# Side-chain replacements in a nanobody against a Nocardioides CdiI protein

The starting design was a 118-residue nanobody with no reliably predicted placement on its target, a CdiI immunity protein domain-containing protein from Nocardioides. The structures and the binding verdicts drawn from them were all computed, not measured.

Target: MPHSDSRNGATQNLKHLIVAYFYEAWDEYEYSSWEEAVDDFVRRSPDMAPLVPSEIDTVLAEDQSDSELDDHLVSFGFSYSPPEGDRAWLLAVRDRIVEQRADA

Starting nanobody: QVQLVESGGGLVQAGGSLRLSCAASRSVIRRSPMGWYRQAPGKQRELVADITPDGSTNYADSVKGRFTIARDNAKNTAYLQMNSLKPEDTAVYYCNAKRGFGPGGNLWGQGTQVTVSS

Predicted complex (target, then binder):
């Protein structure tokens, strides 16, 4: 039995961020940094962005090992390899979205 | 430290074959678009072939039908099979992976020399 209910329903907004902004796009990269991409997502997707922080927390809680997290992100088509590692990067994304929403 | 390590270059007669290998980390092989580039003396580096994580390939016109790019996730390696080699294929061949955004998002190997004698 696949884990579809925990992965597809609980993380659909995080998946959208990844598919739209961090998917493989050899010739389509428009941003100079991940921060720029996340900021544009927040601006363009005001109904989805507020849901992403809790979805990140869900993914990090479910995927206790780095290997499980890697498999999960790859299943979304994640093409970015953060130098700080996936876990630290996801926490940074969460924090950045929260900060921008608080400033609004 | 994520590194790309090329091997398999050397001297070969025209009409011969070589197989280049590019060893990478598990995450790079699984996530990153990868490619082979070459640079002949006095020339700009040019794309030879690339492959996406889902397996789609693209080739320079000068190598179509002679070169094949492939990815082996179990061995964390990308390959360039080079058949029907010509003296014009003589160059340093570089493996590349696109890891992230901007100019610092590309990984490059140190290169492997391929020399094709007539």
């Amino acid at each position: 039995m696949p884990h579809s209910d925990s992965r597809n329903g609980a993380t659909q907004n995080l998946k959208h961020l990844i598919v739209a902004y961090f998917y493989e796009a050899w010739d389509e990269y428009e941003y100079s940094s991940w921060e720029e991409a996340v900021d544009d997502f927040v601006r363009r997707s005001p109904d989805m962005a507020p849901l992403v922080p809790s979805e990140i927390d869900t993914v990090l809680a479910e995927d206790q090992s780095d290997s499980e997290l890697d498999d999960h992100l790859v299943s979304f088509g994640f093409s970015y390899s953060p130098p700080e590692g996936d876990r630290a990067w996801l926490l940074a994304v969460r924090d950045r979205i929260v900060e921008q929403r608080a400033d609004a | 430290q994520v590194q790309l390590v090329e091997s398999g270059g050397g001297l070969v007669q025209a009409g011969g074959s070589l197989r280049l290998s590019c060893a990478a980390s598990r995450s790079v092989i699984r996530r990153s678009p990868m490619g082979w580039y070459r640079q002949a003396p006095g020339k700009q580096r040019e794309l030879v072939a690339d492959i996406t994580p889902d397996g789609s390939t693209n080739y320079a016109d000068s190598v179509k039908g002679r070169f094949t790019i492939a990815r082996d996730n179990a061995k964390n390696t990308a390959y360039l099979q080079m058949n029907s080699l010509k003296p014009e294929d003589t160059a340093v061949y570089y493996c590349n992976a696109k890891r992230g955004f901007g100019p610092g998002g590309n990984l490059w190997g140190q290169g492997t020399q391929v020399t094709v004698s007539s």

Numbering runs sequentially along each chain, without an antibody scheme. Residues are the nanobody's unless marked as the target's. Each candidate was built on and compared with the incumbent, the best design up to then.

## G35→L

When G35→L was introduced into CDR1, predicted binding weakened. Neither version docked convincingly, so no contact explained the drop. The starting design stayed.

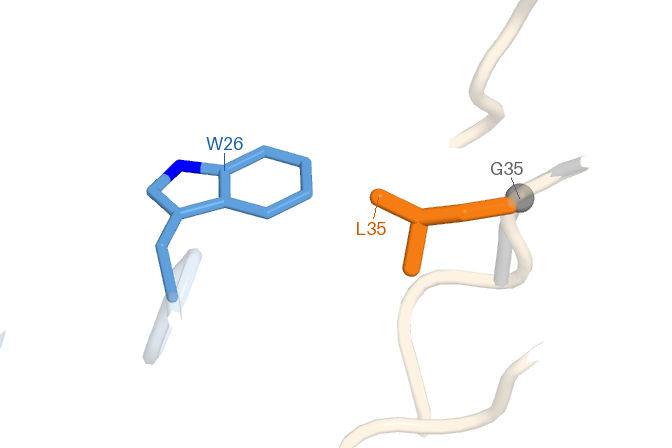
G35→L near target W26, with the old binder overlaid on the new pose (old side chain gray, new orange, target blue). The close-ups each come from a single predicted structure, whose polar contacts are dashed; the text goes by what most predictions agree on, which may be fewer bonds.

## P53→K/G100→L

Binding-wise, P53→K/G100→L was predicted to be improved, and became the incumbent. A credible pose appeared. In CDR2, K53 lay against target E24 and hydrogen-bonded to it through the backbone, also bonding to target S79. In CDR3, L100 rested on target S81 with a backbone-to-backbone hydrogen bond. Lysine supplies the backbone NH that proline lacks, which may have helped, though neither replacement was tested alone.

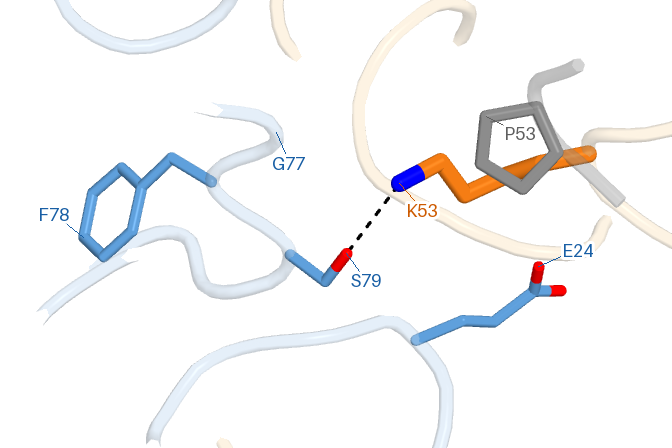
P53→K with target E24, G77, F78 and S79.

## R31→V/P103→D

Once R31→V/P103→D was in the sequence, predicted affinity was far lower, and the pose became unreliable. In CDR1, R31 had formed salt bridges with target D70 and D86, leaned on target F78 and bonded to the target's Y80 backbone. Valine has neither that reach nor that charge. CDR3's P103 had rested on target D27 and S32, where aspartate may have been repelled.

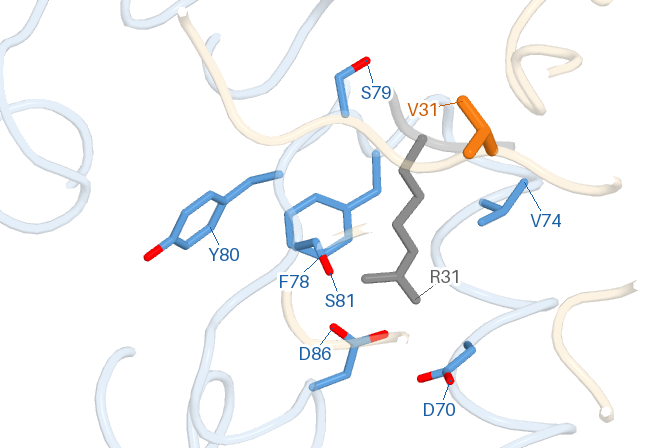
R31→V with target D70, F78, Y80 and D86.

## K53→P/L100→R

For K53→P/L100→R, modelled binding probably deteriorated. The docking turned uncertain, plausibly because proline could not reproduce K53's bonds to target E24 and S79, while arginine put a charge where leucine had packed.

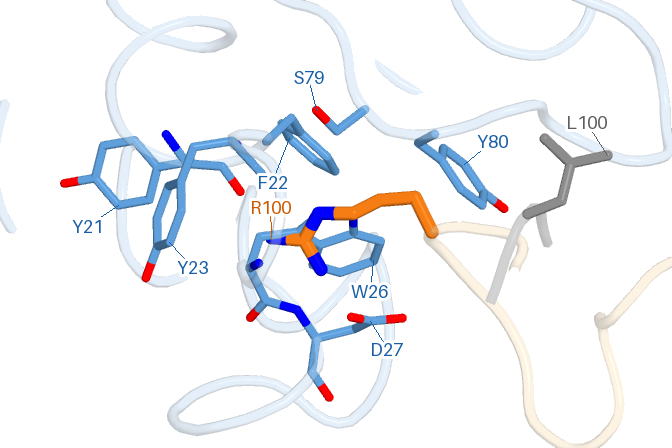
L100→R overlaid on the earlier pose, near target F22, Y23 and Y80.

## S27→H/L100→R/G102→R

The predicted consequence of S27→H/L100→R/G102→R for complex formation was a loss. CDR1's S27 had only grazed target D70, and CDR3's G102 target W26, D27 and Y80. No dependable pose remained, perhaps because the arginines crowded CDR3.

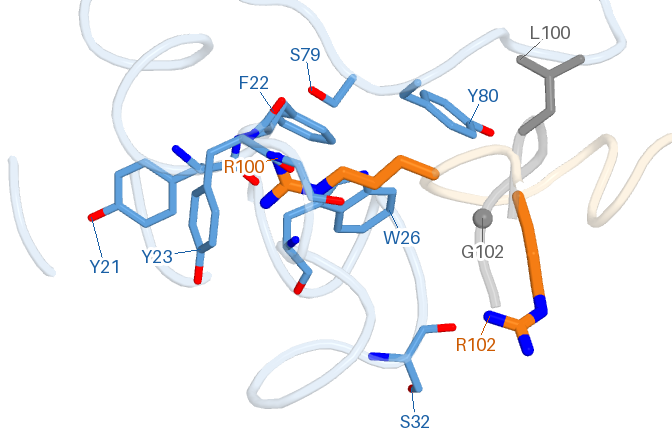
L100→R/G102→R overlaid on the earlier pose, near target F22, W26 and Y80.

## F101→Q/G102→I/P103→R

Taken together, F101→Q/G102→I/P103→R appeared to disfavor predicted binding, leaving no clear placement. F101 had lain on target S81, and P103 on target D27 and S32. Losing an aromatic ring, a flexible glycine and a rigid proline at once may have reshaped CDR3.

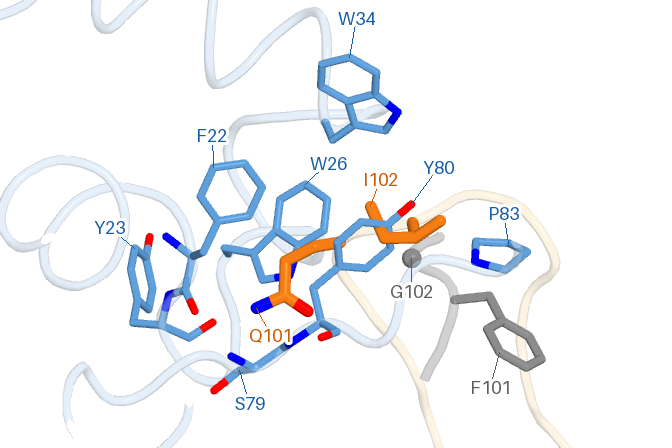
F101→Q/G102→I overlaid on the earlier pose, near target W26, W34 and Y80.

## P33→V/S56→I/L100→R

With P33→V/S56→I/L100→R introduced, computed binding weakened and the pose was unresolved. CDR1's P33 had sat against target E24, while CDR2's S56 had no consistent partner. Arginine at 100 was a recurring suspect, though never isolated.

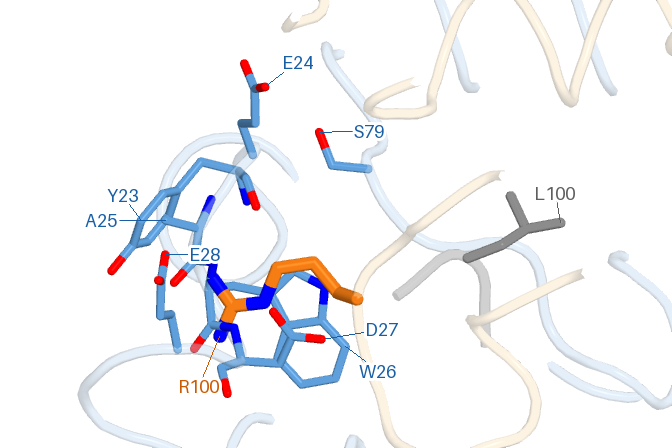
L100→R overlaid on the earlier pose, near target Y23, E24 and D27.

## K53→P/L100→K

Binding-wise, K53→P/L100→K was predicted to be severely impaired, with no trustworthy pose. Both residues that had accompanied the first credible docking were gone. Moving lysine to 100 apparently did not compensate for their contacts with target E24, S79 and S81.

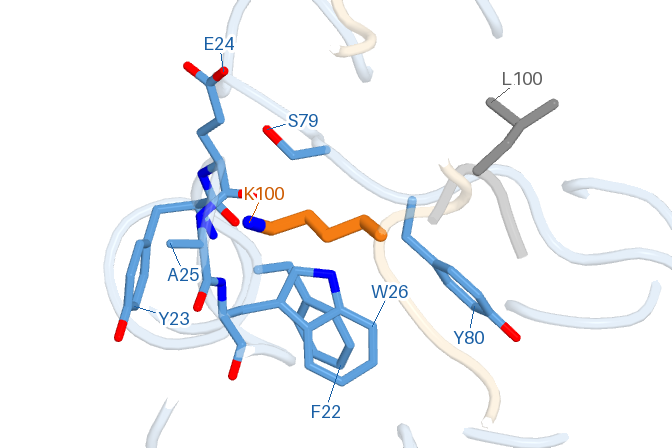
L100→K overlaid on the earlier pose, near target F22, Y23 and Y80.

## V28→I/T52→S/S56→I

Once V28→I/T52→S/S56→I was in place, expected affinity was higher, and this candidate became the incumbent. The pose shifted. In CDR2, T52 had brushed target E24, whereas S52 settled against target W26. CDR1's I28 just reached target S81, and I56 found no lasting partner. L100 and F101 gained packing on target Y29, so the benefit may have been indirect, pairing hydrophobic side chains with an aromatic ring.

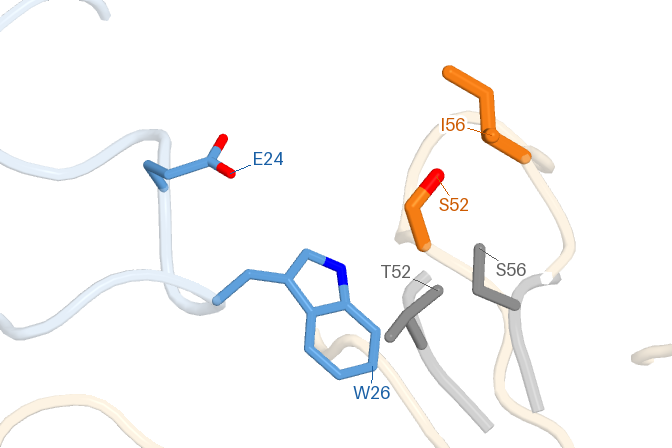
T52→S/S56→I with target E24 and W26.

## I51→M/S52→A

For I51→M/S52→A in CDR2, predicted binding probably deteriorated. Position 51 made no regular contact either way, and alanine gave up serine's contact with target W26. L100 picked up that tryptophan, but both it and F101 left target Y29, seemingly a poor trade.

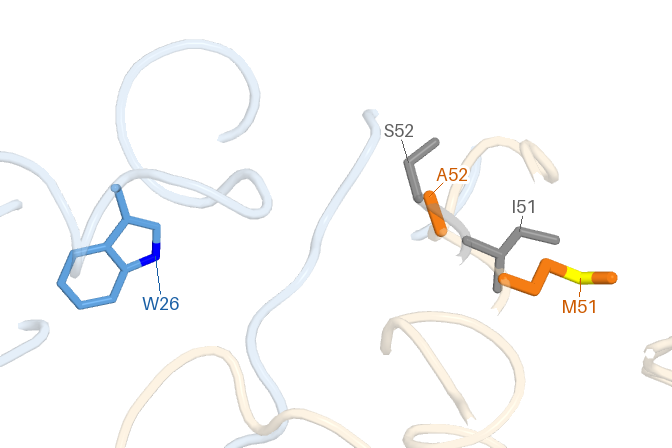
I51→M/S52→A with target W26.

## P33→T/K53→P

The computed effect of P33→T/K53→P on complex formation was a large loss. P33 had rested on target W26, and K53 had bonded to the target's G77 backbone. As in the other candidates restoring P53, the docking became doubtful, suggesting that proline suited this spot poorly.

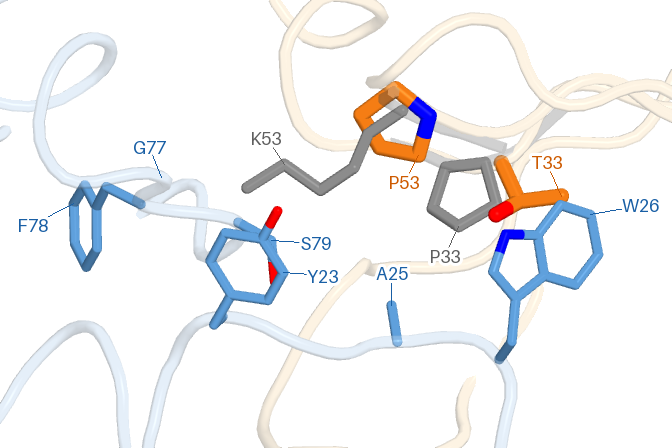
P33→T/K53→P overlaid on the earlier pose, near target W26, G77 and S79.

## P33→V/R99→Q

Taken as a pair, P33→V/R99→Q appeared to favor modelled binding, giving a new incumbent. V33 kept proline's packing on target W26 and added target E24. In CDR3, R99 had lacked a stable partner, while Q99 lightly touched target S81. Either could have helped. Valine's presence here suggested that its earlier setback owed more to the accompanying replacements or the older pose.

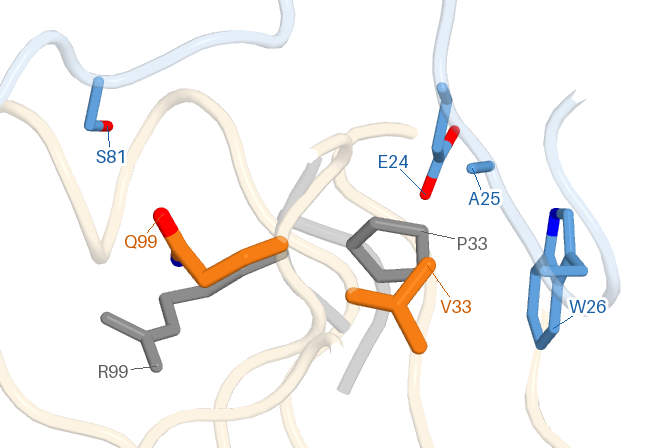
P33→V/R99→Q with target E24, W26 and S81.

## K53→Y/L100→N

When K53→Y/L100→N was introduced, predicted binding weakened. Tyrosine lay against target E24 and G77 but lost lysine's hydrogen bonds to target E24, G77 and S79. L100 had nestled among target F22, Y29 and Y80. Asparagine kept only the Y29 packing, bonding instead to the backbone of target Y23, A25 and S79. Q99 gained bonds to target S81, while R31 slipped off target S79. The new polar contacts apparently did not repay those losses.

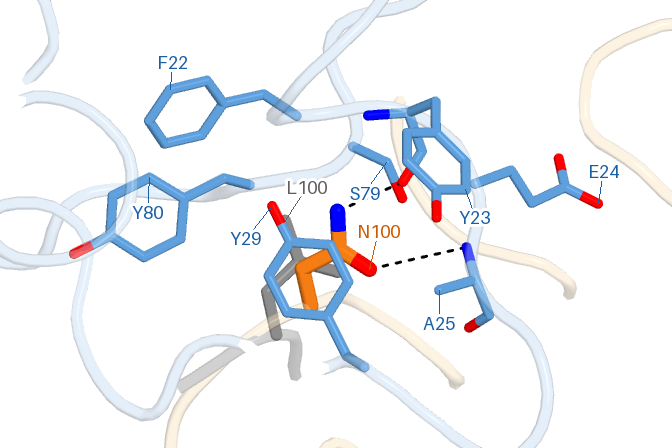
L100→N with target F22, Y23, A25, Y29 and Y80.

## R30→N/Q99→R/L100→F

Binding-wise, R30→N/Q99→R/L100→F was modelled as badly impaired, without a convincing pose. CDR1's R30 had formed salt bridges with target D70 and D71 and lain along target V74, a role neutral asparagine could not fill. Phenylalanine may also have been too bulky for leucine's niche, and Q99's light touch on target S81 was given up.

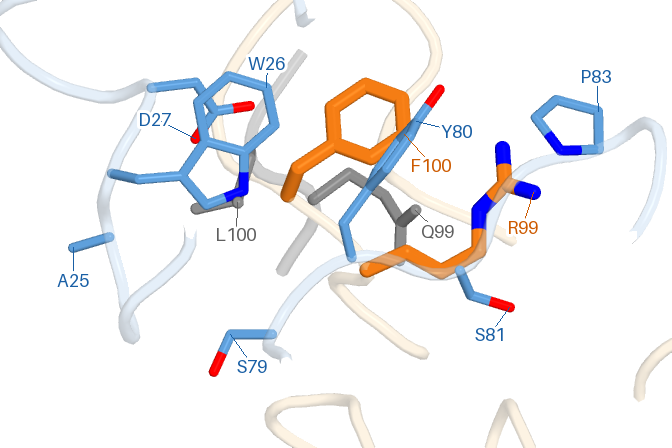
Q99→R/L100→F with target W26, Y80 and S81.

## S27→N/S32→M/G102→P

Once S27→N/S32→M/G102→P was in the sequence, computed affinity was much lower. S27 had hydrogen-bonded to target S81, whereas N27 merely skimmed target D70. Positions 32 and 102 made only faint contacts before and after. I28 gained packing on target S81, but V33 left target E24, and R26 lost its salt bridges to target D70 and D71. A displaced CDR1 seemed the likeliest cause.

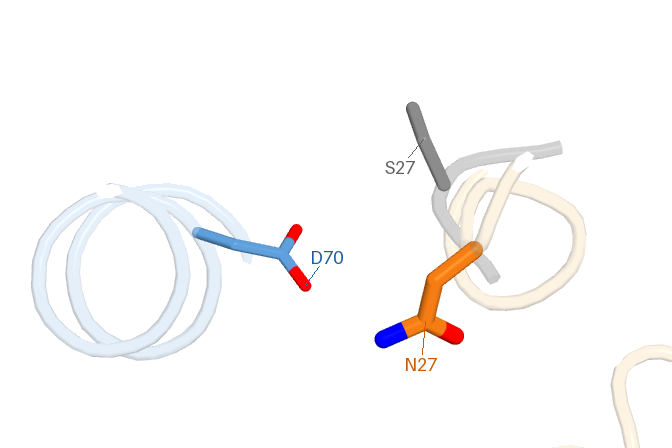
S27→N near target D70, with the old binder overlaid on the new pose.

## G104→F

For G104→F, predicted binding probably improved, and it became the incumbent. This CDR3 glycine had made no sustained contact, while phenylalanine covered target S81 and P83, proline being a good partner for an aromatic ring. D54 gained a hydrogen bond to target Y23. Q99 now packed against target S79, and R31 traded its packing there for a backbone hydrogen bond. S52 left target W26, and K53 lost its bond to target S79. As a lone replacement, it earned the credit for the net gain.

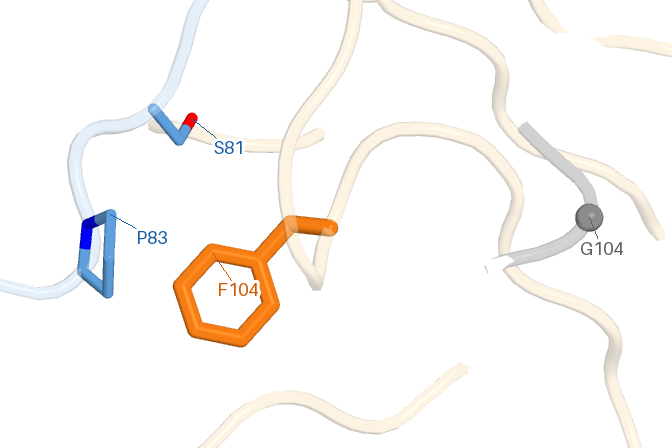
G104→F near target S81 and P83, with the old binder overlaid on the new pose.

## V33→T/L100→K/F104→E

The predicted consequence of V33→T/L100→K/F104→E for complex formation was a loss. T33 left target E24, E104 left target S81 and P83, and P103 also came off target P83. K100 kept the backbone bond to target S79, adding a salt bridge to target D27 and a bond to the target's E24 backbone. However, it surrendered leucine's packing on target F22, Y23, A25, Y29 and S79. F101 moved from target Y29 and S32 to target Y31. Charge seemed a poor substitute for hydrophobic coverage.

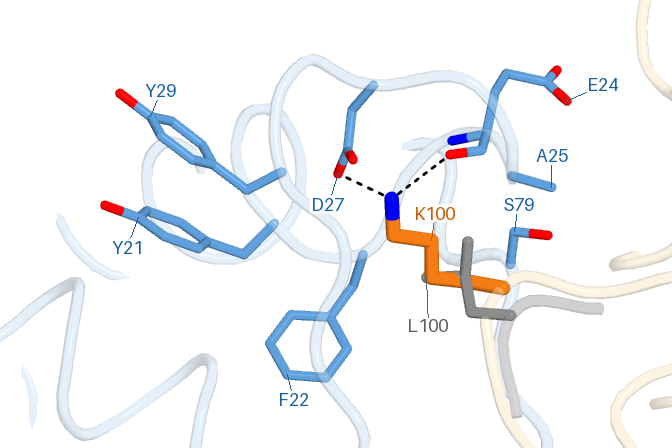
L100→K with target F22, E24, D27, Y29 and S79.

## What the predictions favored

The best design carried V28→I/P33→V/T52→S/P53→K/S56→I/R99→Q/G100→L/G104→F. It was predicted to bind far better than the start, with moderate confidence in its interface.

Final nanobody: QVQLVESGGGLVQAGGSLRLSCAASRSIIRRSVMGWYRQAPGKQRELVADISKDGITNYADSVKGRFTIARDNAKNTAYLQMNSLKPEDTAVYYCNAKQLFGPFGNLWGQGTQVTVSS

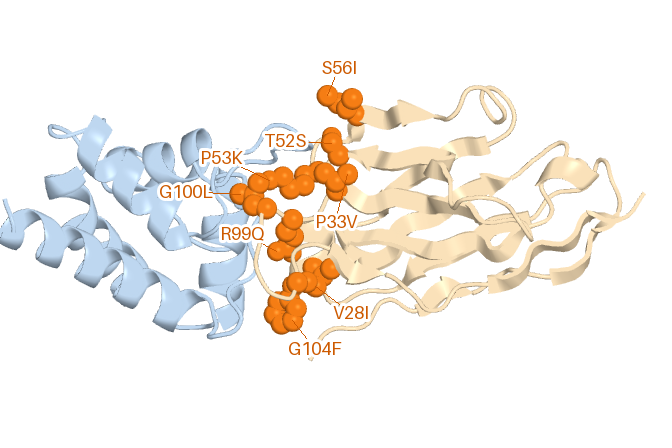
The final complex, with the target pale blue, the nanobody pale orange and changed side chains as orange spheres.

The predictions favored long, positive side chains in CDR1, with R26 and R30 facing target D70 and D71, and R31 facing target D70 and D86. In CDR3 they favored hydrophobic ones: L100 against target F22, Y23 and Y29, F101 against target F22, Y29, W34 and Y80, and P103 and F104 over target P83. Between these patches, V33 packed on target E24, while polar K53, D54 and Q99 hydrogen-bonded to target E24 and G77, Y23, and S81, respectively.

They disfavored candidates that removed R30 or R31, put proline or tyrosine at 53, made 100 charged, polar or aromatic, or enlarged G102. Those replacements all came in combinations, so each warning remained an inference. The clearest single lesson was the predicted gain from an aromatic ring at 104, over target S81 and P83.